Student: The target is a bacterial DinB family protein.

Target sequence: MHRDELLASPLAFMPPARLLDGLTAEDAARTIPGVQHSIVEILAHMVYWQAWFLNRCQGVAAPMAAHAAEGWPEVTAADWDPLRAQFLSGLQRAVELPEDGRVTPPIEFPPLAEYTFNDAITHIAQHNAHHLGQIVILRQVMNLWPPPEGSYTW

Starting antibody Fv: VH: QVQLQESGPGLVKPSETLSLTCTVSGYLIFSGHFWGWIRQPPGKGLEWIGSINYKGITMYNPSLKTRVTISVDTSKNQFSLKLSSVTAADTAVYYCARHGGDDFIFPFFFTDDFDIWGQGTMVTVSS VL: QSALTQPPSASGSPGQSVTISCTGTSSDIGGGYDVSWYQQHPGKAPKLMIYEDSKRPSGVPDRFSGSKSGNTASLTVSGLQAEDEADYYCSSRTEKFVIVFGGGTKLTVL

Structure prediction before any mutation:
Amino acid sequence: MHRDELLASPLAFMPPARLLDGLTAEDAARTIPGVQHSIVEILAHMVYWQAWFLNRCQGVAAPMAAHAAEGWPEVTAADWDPLRAQFLSGLQRAVELPEDGRVTPPIEFPPLAEYTFNDAITHIAQHNAHHLGQIVILRQVMNLWPPPEGSYTW
Amino acid sequence: QVQLQESGPGLVKPSETLSLTCTVSGYLIFSGHFWGWIRQPPGKGLEWIGSINYKGITMYNPSLKTRVTISVDTSKNQFSLKLSSVTAADTAVYYCARHGGDDFIFPFFFTDDFDIWGQGTMVTVSS
Amino acid sequence: QSALTQPPSASGSPGQSVTISCTGTSSDIGGGYDVSWYQQHPGKAPKLMIYEDSKRPSGVPDRFSGSKSGNTASLTVSGLQAEDEADYYCSSRTEKFVIVFGGGTKLTVL
Repeated sequence: MHRDELLASPLAFMPPARLLDGLTAEDAARTIPGVQHSIVEILAHMVYWQAWFLNRCQGVAAPMAAHAAEGWPEVTAADWDPLRAQFLSGLQRAVELPEDGRVTPPIEFPPLAEYTFNDAITHIAQHNAHHLGQIVILRQVMNLWPPPEGSYTW
Repeated sequence: QVQLQESGPGLVKPSETLSLTCTVSGYLIFSGHFWGWIRQPPGKGLEWIGSINYKGITMYNPSLKTRVTISVDTSKNQFSLKLSSVTAADTAVYYCARHGGDDFIFPFFFTDDFDIWGQGTMVTVSS
Repeated sequence: QSALTQPPSASGSPGQSVTISCTGTSSDIGGGYDVSWYQQHPGKAPKLMIYEDSKRPSGVPDRFSGSKSGNTASLTVSGLQAEDEADYYCSSRTEKFVIVFGGGTKLTVL
């Protein structure tokens, strides 16, 4: 597994750092009719689950959420820059996890009880790719695409 | 259109094993959903028996866990229930149902929203 | 045995509103876990009426509404019609990944 290519570098699309660049906090918080979540809300959701998995991999307390809404924390424009920094820092933390690690203690949800660090990283990567794709489309709808440094594929 | 259909014997002798299969059409079991069995004794309420996902990971009602086996066959798009050592108390209508949305990302795939049900099959335990 | 408590019956006249309660514990409803509601007519499978405490599936009329506070969820059926006469069940999930149902409420339309 090439974690850096999967999470942080261009394997199938531009690096997340570039994809998220060039947005003001105000634009990241804009709502669009017919779209359920703003860009900042989507990023907060991504950070929530990325941090949850990383904490479980690193032995930090991360209780099971009781409700799906906990993965969608309330956020405002002011949260954009801190969330973006946390997201990008979290990608580096994920890349640096031990290759042969197992999530300990086991995740309480039975489908995830046997997770290794590679399983958690795979889950994060798929989840991130899904939501990063949503952010690209929202940026395009708002005429805020491409980011600085341009885009060659989108 | 998604449809679930229960099949299996309607009469089972005491101490034997109740065995049912749910055939899913119009949707793949290979998804983020859970596939559950629920029963209802005549004139009584609903009781969840257990559920299974496409990987074969099961959750069981603790009251039945020692007697229940749920299995999945994704190649046939079917999942099955076996309930061992049956008594008259196991006489019920047995439903299969889908629950949890595959649009929910971990950890909330296991939710109580049974949105598609089979028509139910009556199983009587009698000698 | 039901882990969630519902009144065994409820009644109302056509056009009135009726509210059915569903009371659990800190291990389920009180722990913040979702509540669903089902309608069941005699001889038929249950039908999902409310999920995630208050959301309606497509095709369910807006006179069915759900709410939750503390350990208790409520289903309100407004503008009662004869077709609303049925059994109603609530459900929730426990912290240990167990699905639990209420004992059911028979709604009679007078």

Tutor: All structures and outcomes here are computed predictions, with nothing measured in a lab.

Student: Numbering each chain sequentially, the first trial makes VH P107F, VH F108E and VL D34Q. What happens?

Tutor: The set is predicted to be neutral, so the start remains the working design. In CDR-H3, F107 keeps target W49 but loses M64, and E108 gives up the phenylalanine's contacts with target W49, A65, H67 and A68. VL Q34 loses the hydrogen bond to target H67. The contacts don't explain why this costs so little.

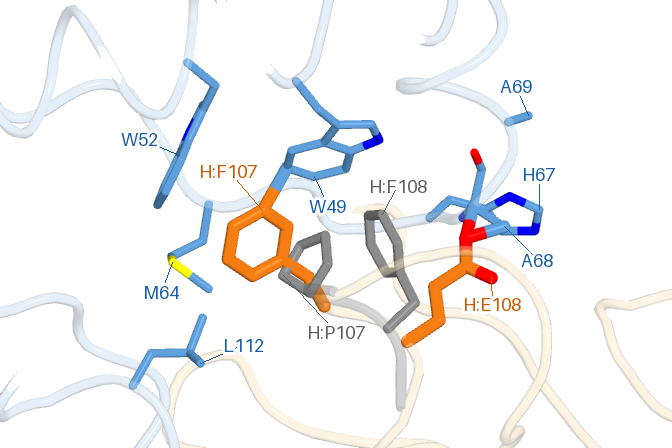
VH F108E and P107F near target W49, M64 and H67, with old side chains gray, new ones orange and target residues blue. In every panel, a dashed line is a polar contact in that particular model; the text follows the consensus of the predictions, so the two can differ.

Student: What about VH F34D, M59I and F106K?

Tutor: They are predicted to impair binding, and the pose shifts. D34 in CDR-H1 loses target F109 and P111, I59 in CDR-H2 keeps only P110, and K106 leaves W49, F53 and H123. Charges probably suit these largely nonpolar surfaces poorly.

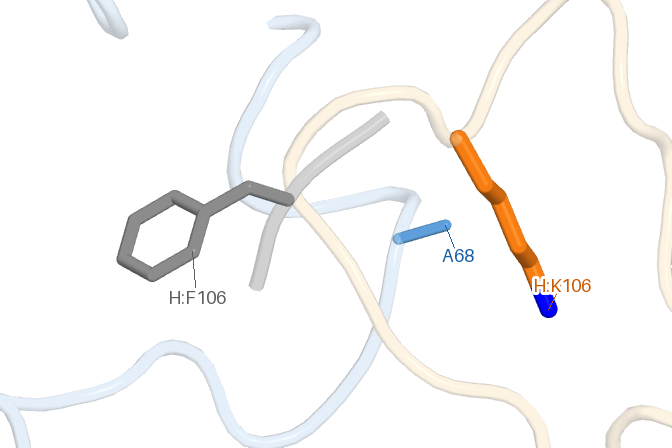
VH F106K near target A68, with the old binder laid onto the new pose.

Student: And VH I57L with F106Y?

Tutor: That design is predicted to bind far worse. L57 in CDR-H2 holds target P111 but loses P110, while Y106 keeps target W49 and H123 but loses F53. The added hydroxyl may fit badly among those rings, though neither mutation is isolated.

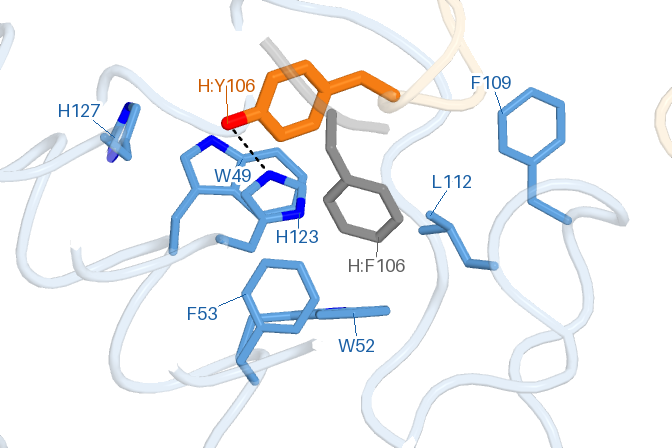
VH F106Y among target W49, F53 and H123.

Student: How do VH P107M and VL D34Y fare?

Tutor: The model finds binding about as likely as before, and neither is kept. Flexible M107 adds target W52, A65 and F109 to the proline's W49 and M64, while VL Y34 loses the hydrogen bond to target H67. Gain and loss may cancel, or both may matter little.

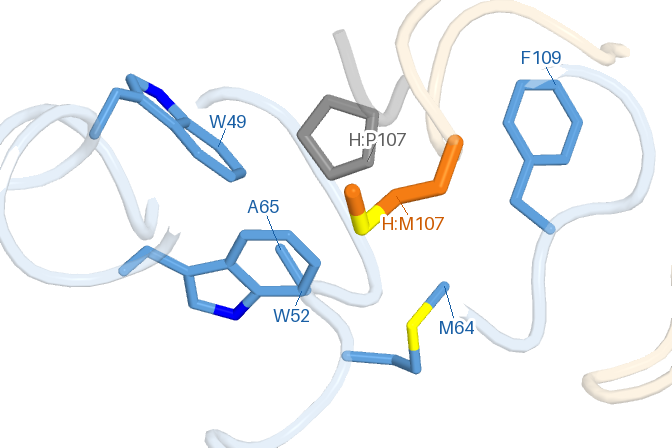
VH P107M beside target W49, W52 and M64.

Student: Next come VH F106M and VL F97V.

Tutor: The pair is predicted to be deleterious. M106 still meets target W49, F53 and H123, but the small V97 in CDR-L3 retains only F109 of the target's E108, F109 and P110. Flat rings may cover these surfaces better than aliphatic chains.

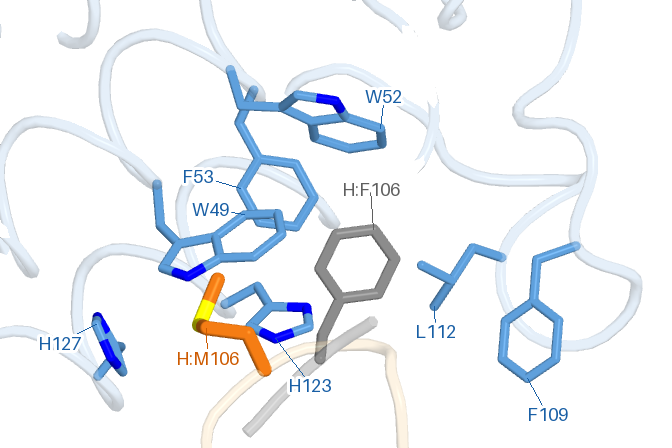
VH F106M among target W49, F53 and H123.

Student: What do VH F34M and VL F97L do?

Tutor: They make binding less likely, by the model. M34 loses target F109 and P111, and L97 keeps only target F109. VL Y33 and D34 also let go of target A66 and H67. Hydrophobicity alone seems not to replace these rings.

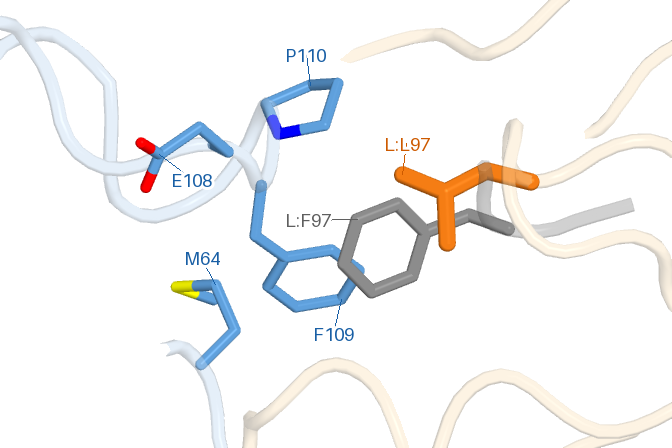
VL F97L beside target E108, F109 and P110.

Student: And VH I57G on its own?

Tutor: It is predicted to impair binding. Without a side chain, G57 only grazes target P110 and P111. The pose shifts, bringing VH N53 onto target P111 but taking VH M59 off F109 and P111. The isoleucine appears to steady this arrangement.

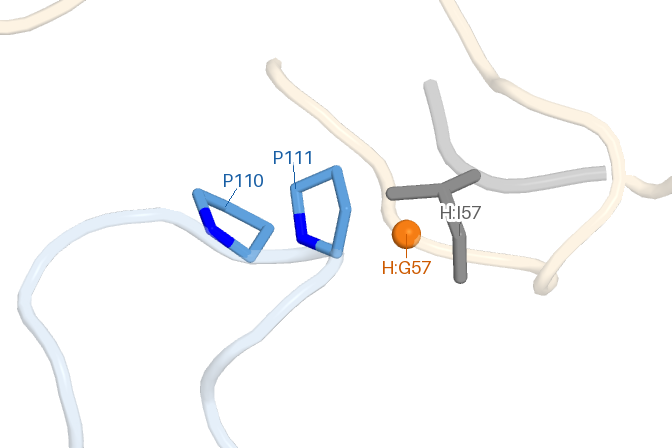
VH I57G beside target P110 and P111.

Student: What follows from VH F34K, VH M59L and VL D34Y?

Tutor: Predicted binding is worse, with a shifted pose. K34 loses target F109 and P111, L59 retains only P110, and VL Y34 rests against target H67 in place of a hydrogen bond. A looser hold on that target loop is a plausible cause.

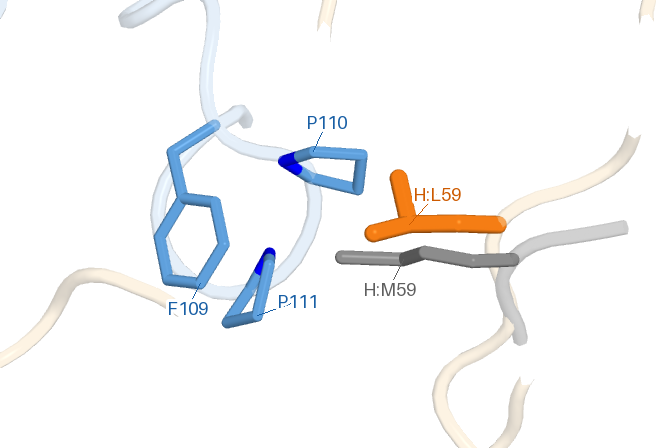
VH M59L beside target F109, P110 and P111.

Student: Now take VH F104W, VL G32Y and VL F97L.

Tutor: This combination is less likely to bind, by the model. Where F104 had no steady contact, W104 meets target W49 and H127 and hydrogen-bonds to H123. But Y32 only brushes target H67, and L97 loses E108. Every VL F97 replacement so far loses that contact, though none is isolated.

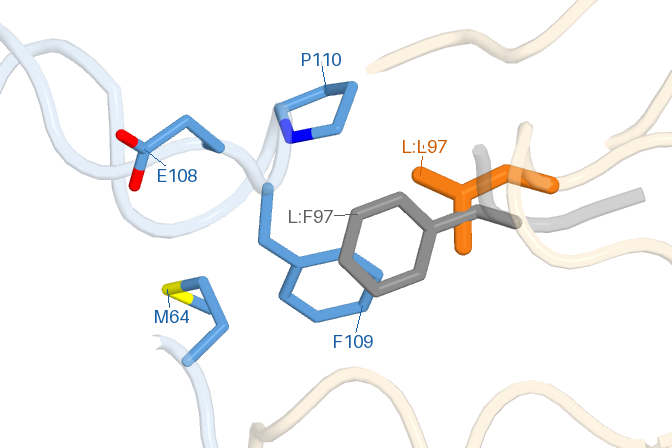
VL F97L near target E108, F109 and P110.

Student: What about VH F34Y with F106Y?

Tutor: They are predicted to be strongly deleterious. Y34 draws back from target F109 and P111, while Y106 retains W49, F53 and H123. Both trials with Y106 fall steeply, suggesting a cost for burying its hydroxyl, although each includes another mutation.

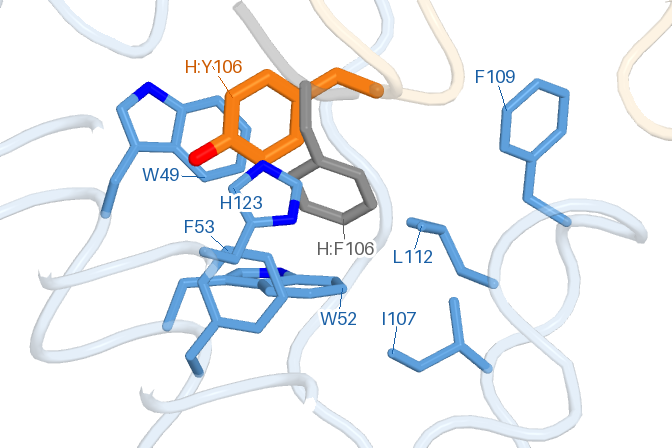
VH F106Y among target W49, W52, F53 and H123.

Student: And VH N53S with F110L?

Tutor: The model predicts worse binding. S53 loses a faint touch on target P111, and L110 keeps target F109. Elsewhere VH M59 leaves target P111 and CDR-H3 contacts rearrange, but no clear cause emerges.

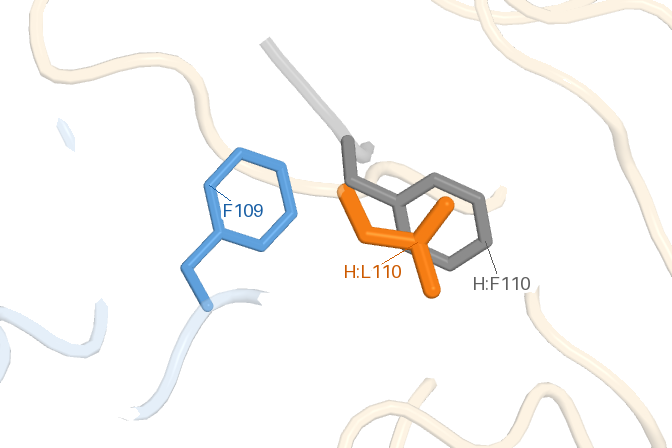
VH F110L beside target F109.

Student: What happens with VH I105D, F110I and D112S?

Tutor: They are predicted to improve binding, and all enter the working design. I105 only skimmed target H123 and H127, whereas D105 hydrogen-bonds to H45, H127 and H131. A carboxylate suits this cluster of helical histidines, whose rings can donate hydrogen bonds. I110 keeps target F109, and position 112 has no steady contact before or after. D105 is the likeliest contributor, but it isn't isolated.

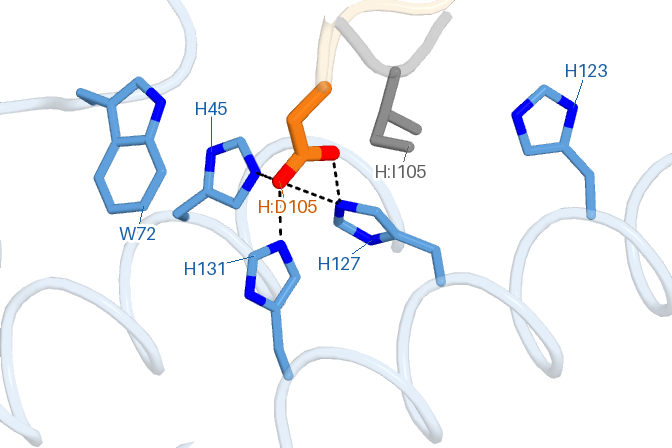
VH I105D among target H45, H127 and H131.

Student: On that background, how do VH F106M and P107W do?

Tutor: They are predicted to impair binding. In the working design, F106 now lies against target W49, A65, H67 and A68, and P107 against W49 and F53. M106 instead faces target W49, F53, H123 and H127, while bulky W107 reaches W52, M64, F109 and L112. VH D105 loses its packing against target H131, so the rearrangement may disturb the histidine site.

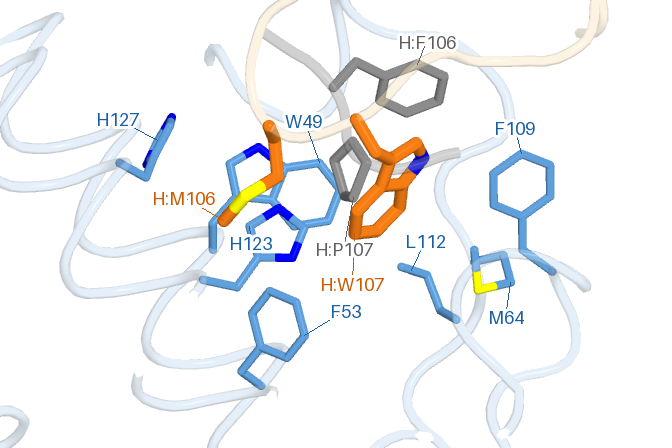
VH F106M and P107W near target W49, F53 and M64.

Student: What about VL Y33N alone?

Tutor: It is predicted to bind far worse. The CDR-L1 tyrosine rests on target A66, but the smaller, polar asparagine merely brushes H67. The pose shifts, VH F106 leaves target A65 and H67, and VH D105 loses packing against H131. The ring may brace the whole arrangement.

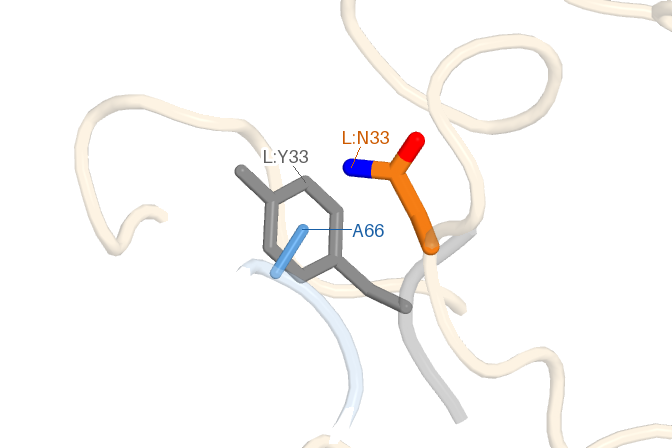
VL Y33N beside target A66.

Student: And VH T58P?

Tutor: This mutation is predicted to be beneficial and joins the working design. Neither residue makes steady target contact. Elsewhere, the VL G31 backbone gains a hydrogen bond to target H67, and VH I57 loses P110. Proline may act indirectly by constraining CDR-H2.

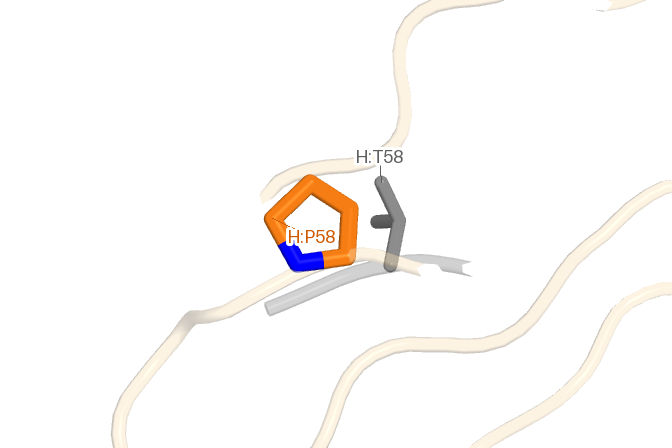
VH T58P, with no target residue close enough to be drawn.

Student: What does VH F106T do?

Tutor: Binding becomes less likely, by the model. T106 keeps target W49 and A68 but loses A65 and H67, and the VL G31 hydrogen bond disappears. Threonine is probably too small to span the surface that the ring covers.

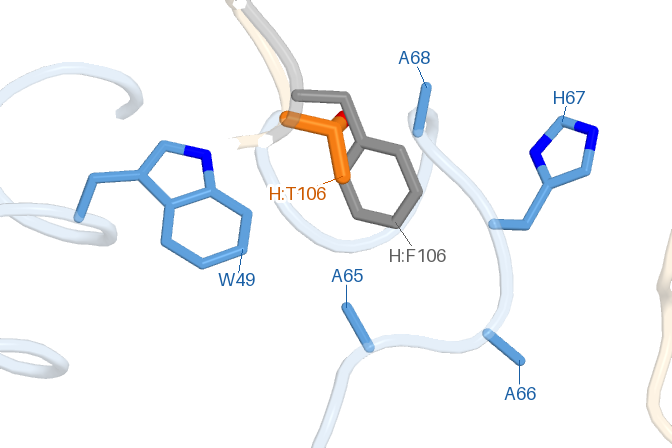
VH F106T near target W49, A65, H67 and A68.

Student: And VH Y54H with I57G?

Tutor: Together they are predicted to improve binding, and both are kept. Position 54 has no steady contact either way, and G57 gives up close packing against target P111. VH N53 takes up that proline, and VH K55 reaches target L112 and Y115, while VL Y33 leaves A66. I57G alone was unfavorable earlier, so H54 or the intervening mutations, perhaps neighboring P58, may let CDR-H2 settle differently.

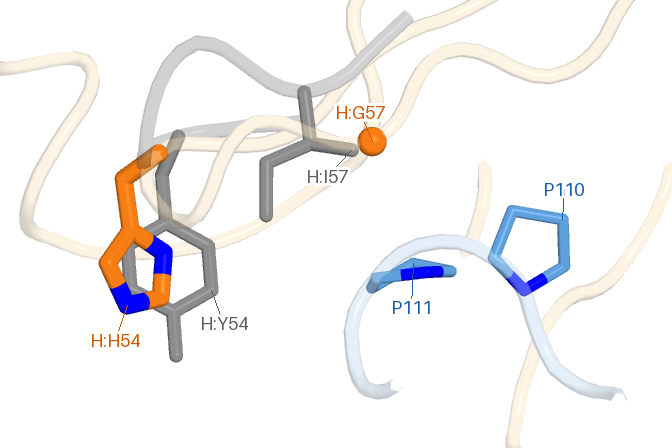
VH I57G and Y54H near target P110 and P111.

Student: Which design is best overall?

Tutor: This last one, which is predicted to bind far better than the start, with a confidently modelled interface. It carries VH Y54H, I57G, T58P, I105D, F110I and D112S.

Final sequence: VH: QVQLQESGPGLVKPSETLSLTCTVSGYLIFSGHFWGWIRQPPGKGLEWIGSINHKGGPMYNPSLKTRVTISVDTSKNQFSLKLSSVTAADTAVYYCARHGGDDFDFPFFITSDFDIWGQGTMVTVSS VL: QSALTQPPSASGSPGQSVTISCTGTSSDIGGGYDVSWYQQHPGKAPKLMIYEDSKRPSGVPDRFSGSKSGNTASLTVSGLQAEDEADYYCSSRTEKFVIVFGGGTKLTVL

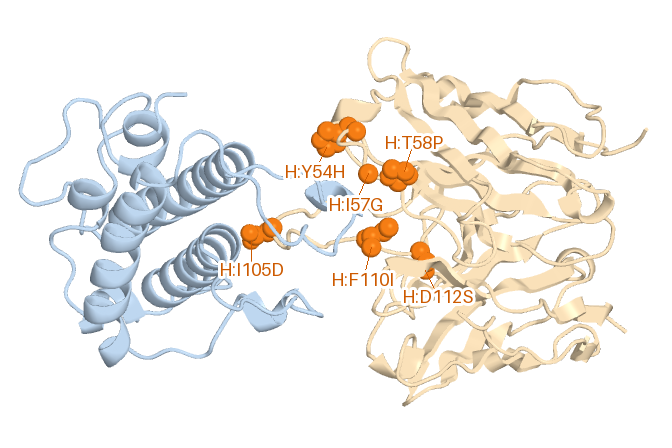
The final complex, with the target pale blue, the binder pale orange and side chains that differ from the start as orange spheres.

Student: So what does this target want from a binder?

Tutor: The predictions favor a hydrogen-bond acceptor such as aspartate at VH 105, facing target H45, H127 and H131, with nonpolar packing beside it. VH F106, P107 and F108 gather around target W49 and cover the nearby F53, W52 and M64 to A68. Phenylalanine is the preferred choice at VH 106, while 107 and 108 tolerated changes in the starting design.

Around target F109 to P111, they favor phenylalanines at VH 34 and VL 97, methionine at VH 59 and a hydrophobic residue such as isoleucine at VH 110, though this evidence comes from combined mutations. VL 33 does best keeping its tyrosine, which ends up against target H67. In CDR-H2, proline at VH 58 helps, and glycine at 57 is favored only in the later setting, where VH N53 and K55 contact the target.

The predictions argue against small polar residues at VH 106 or VL 33 and, less directly, against tyrosine or charge at VH 34 and 106. Extra contacts appear to be a poor trade when they come with the loss of these aromatic anchors.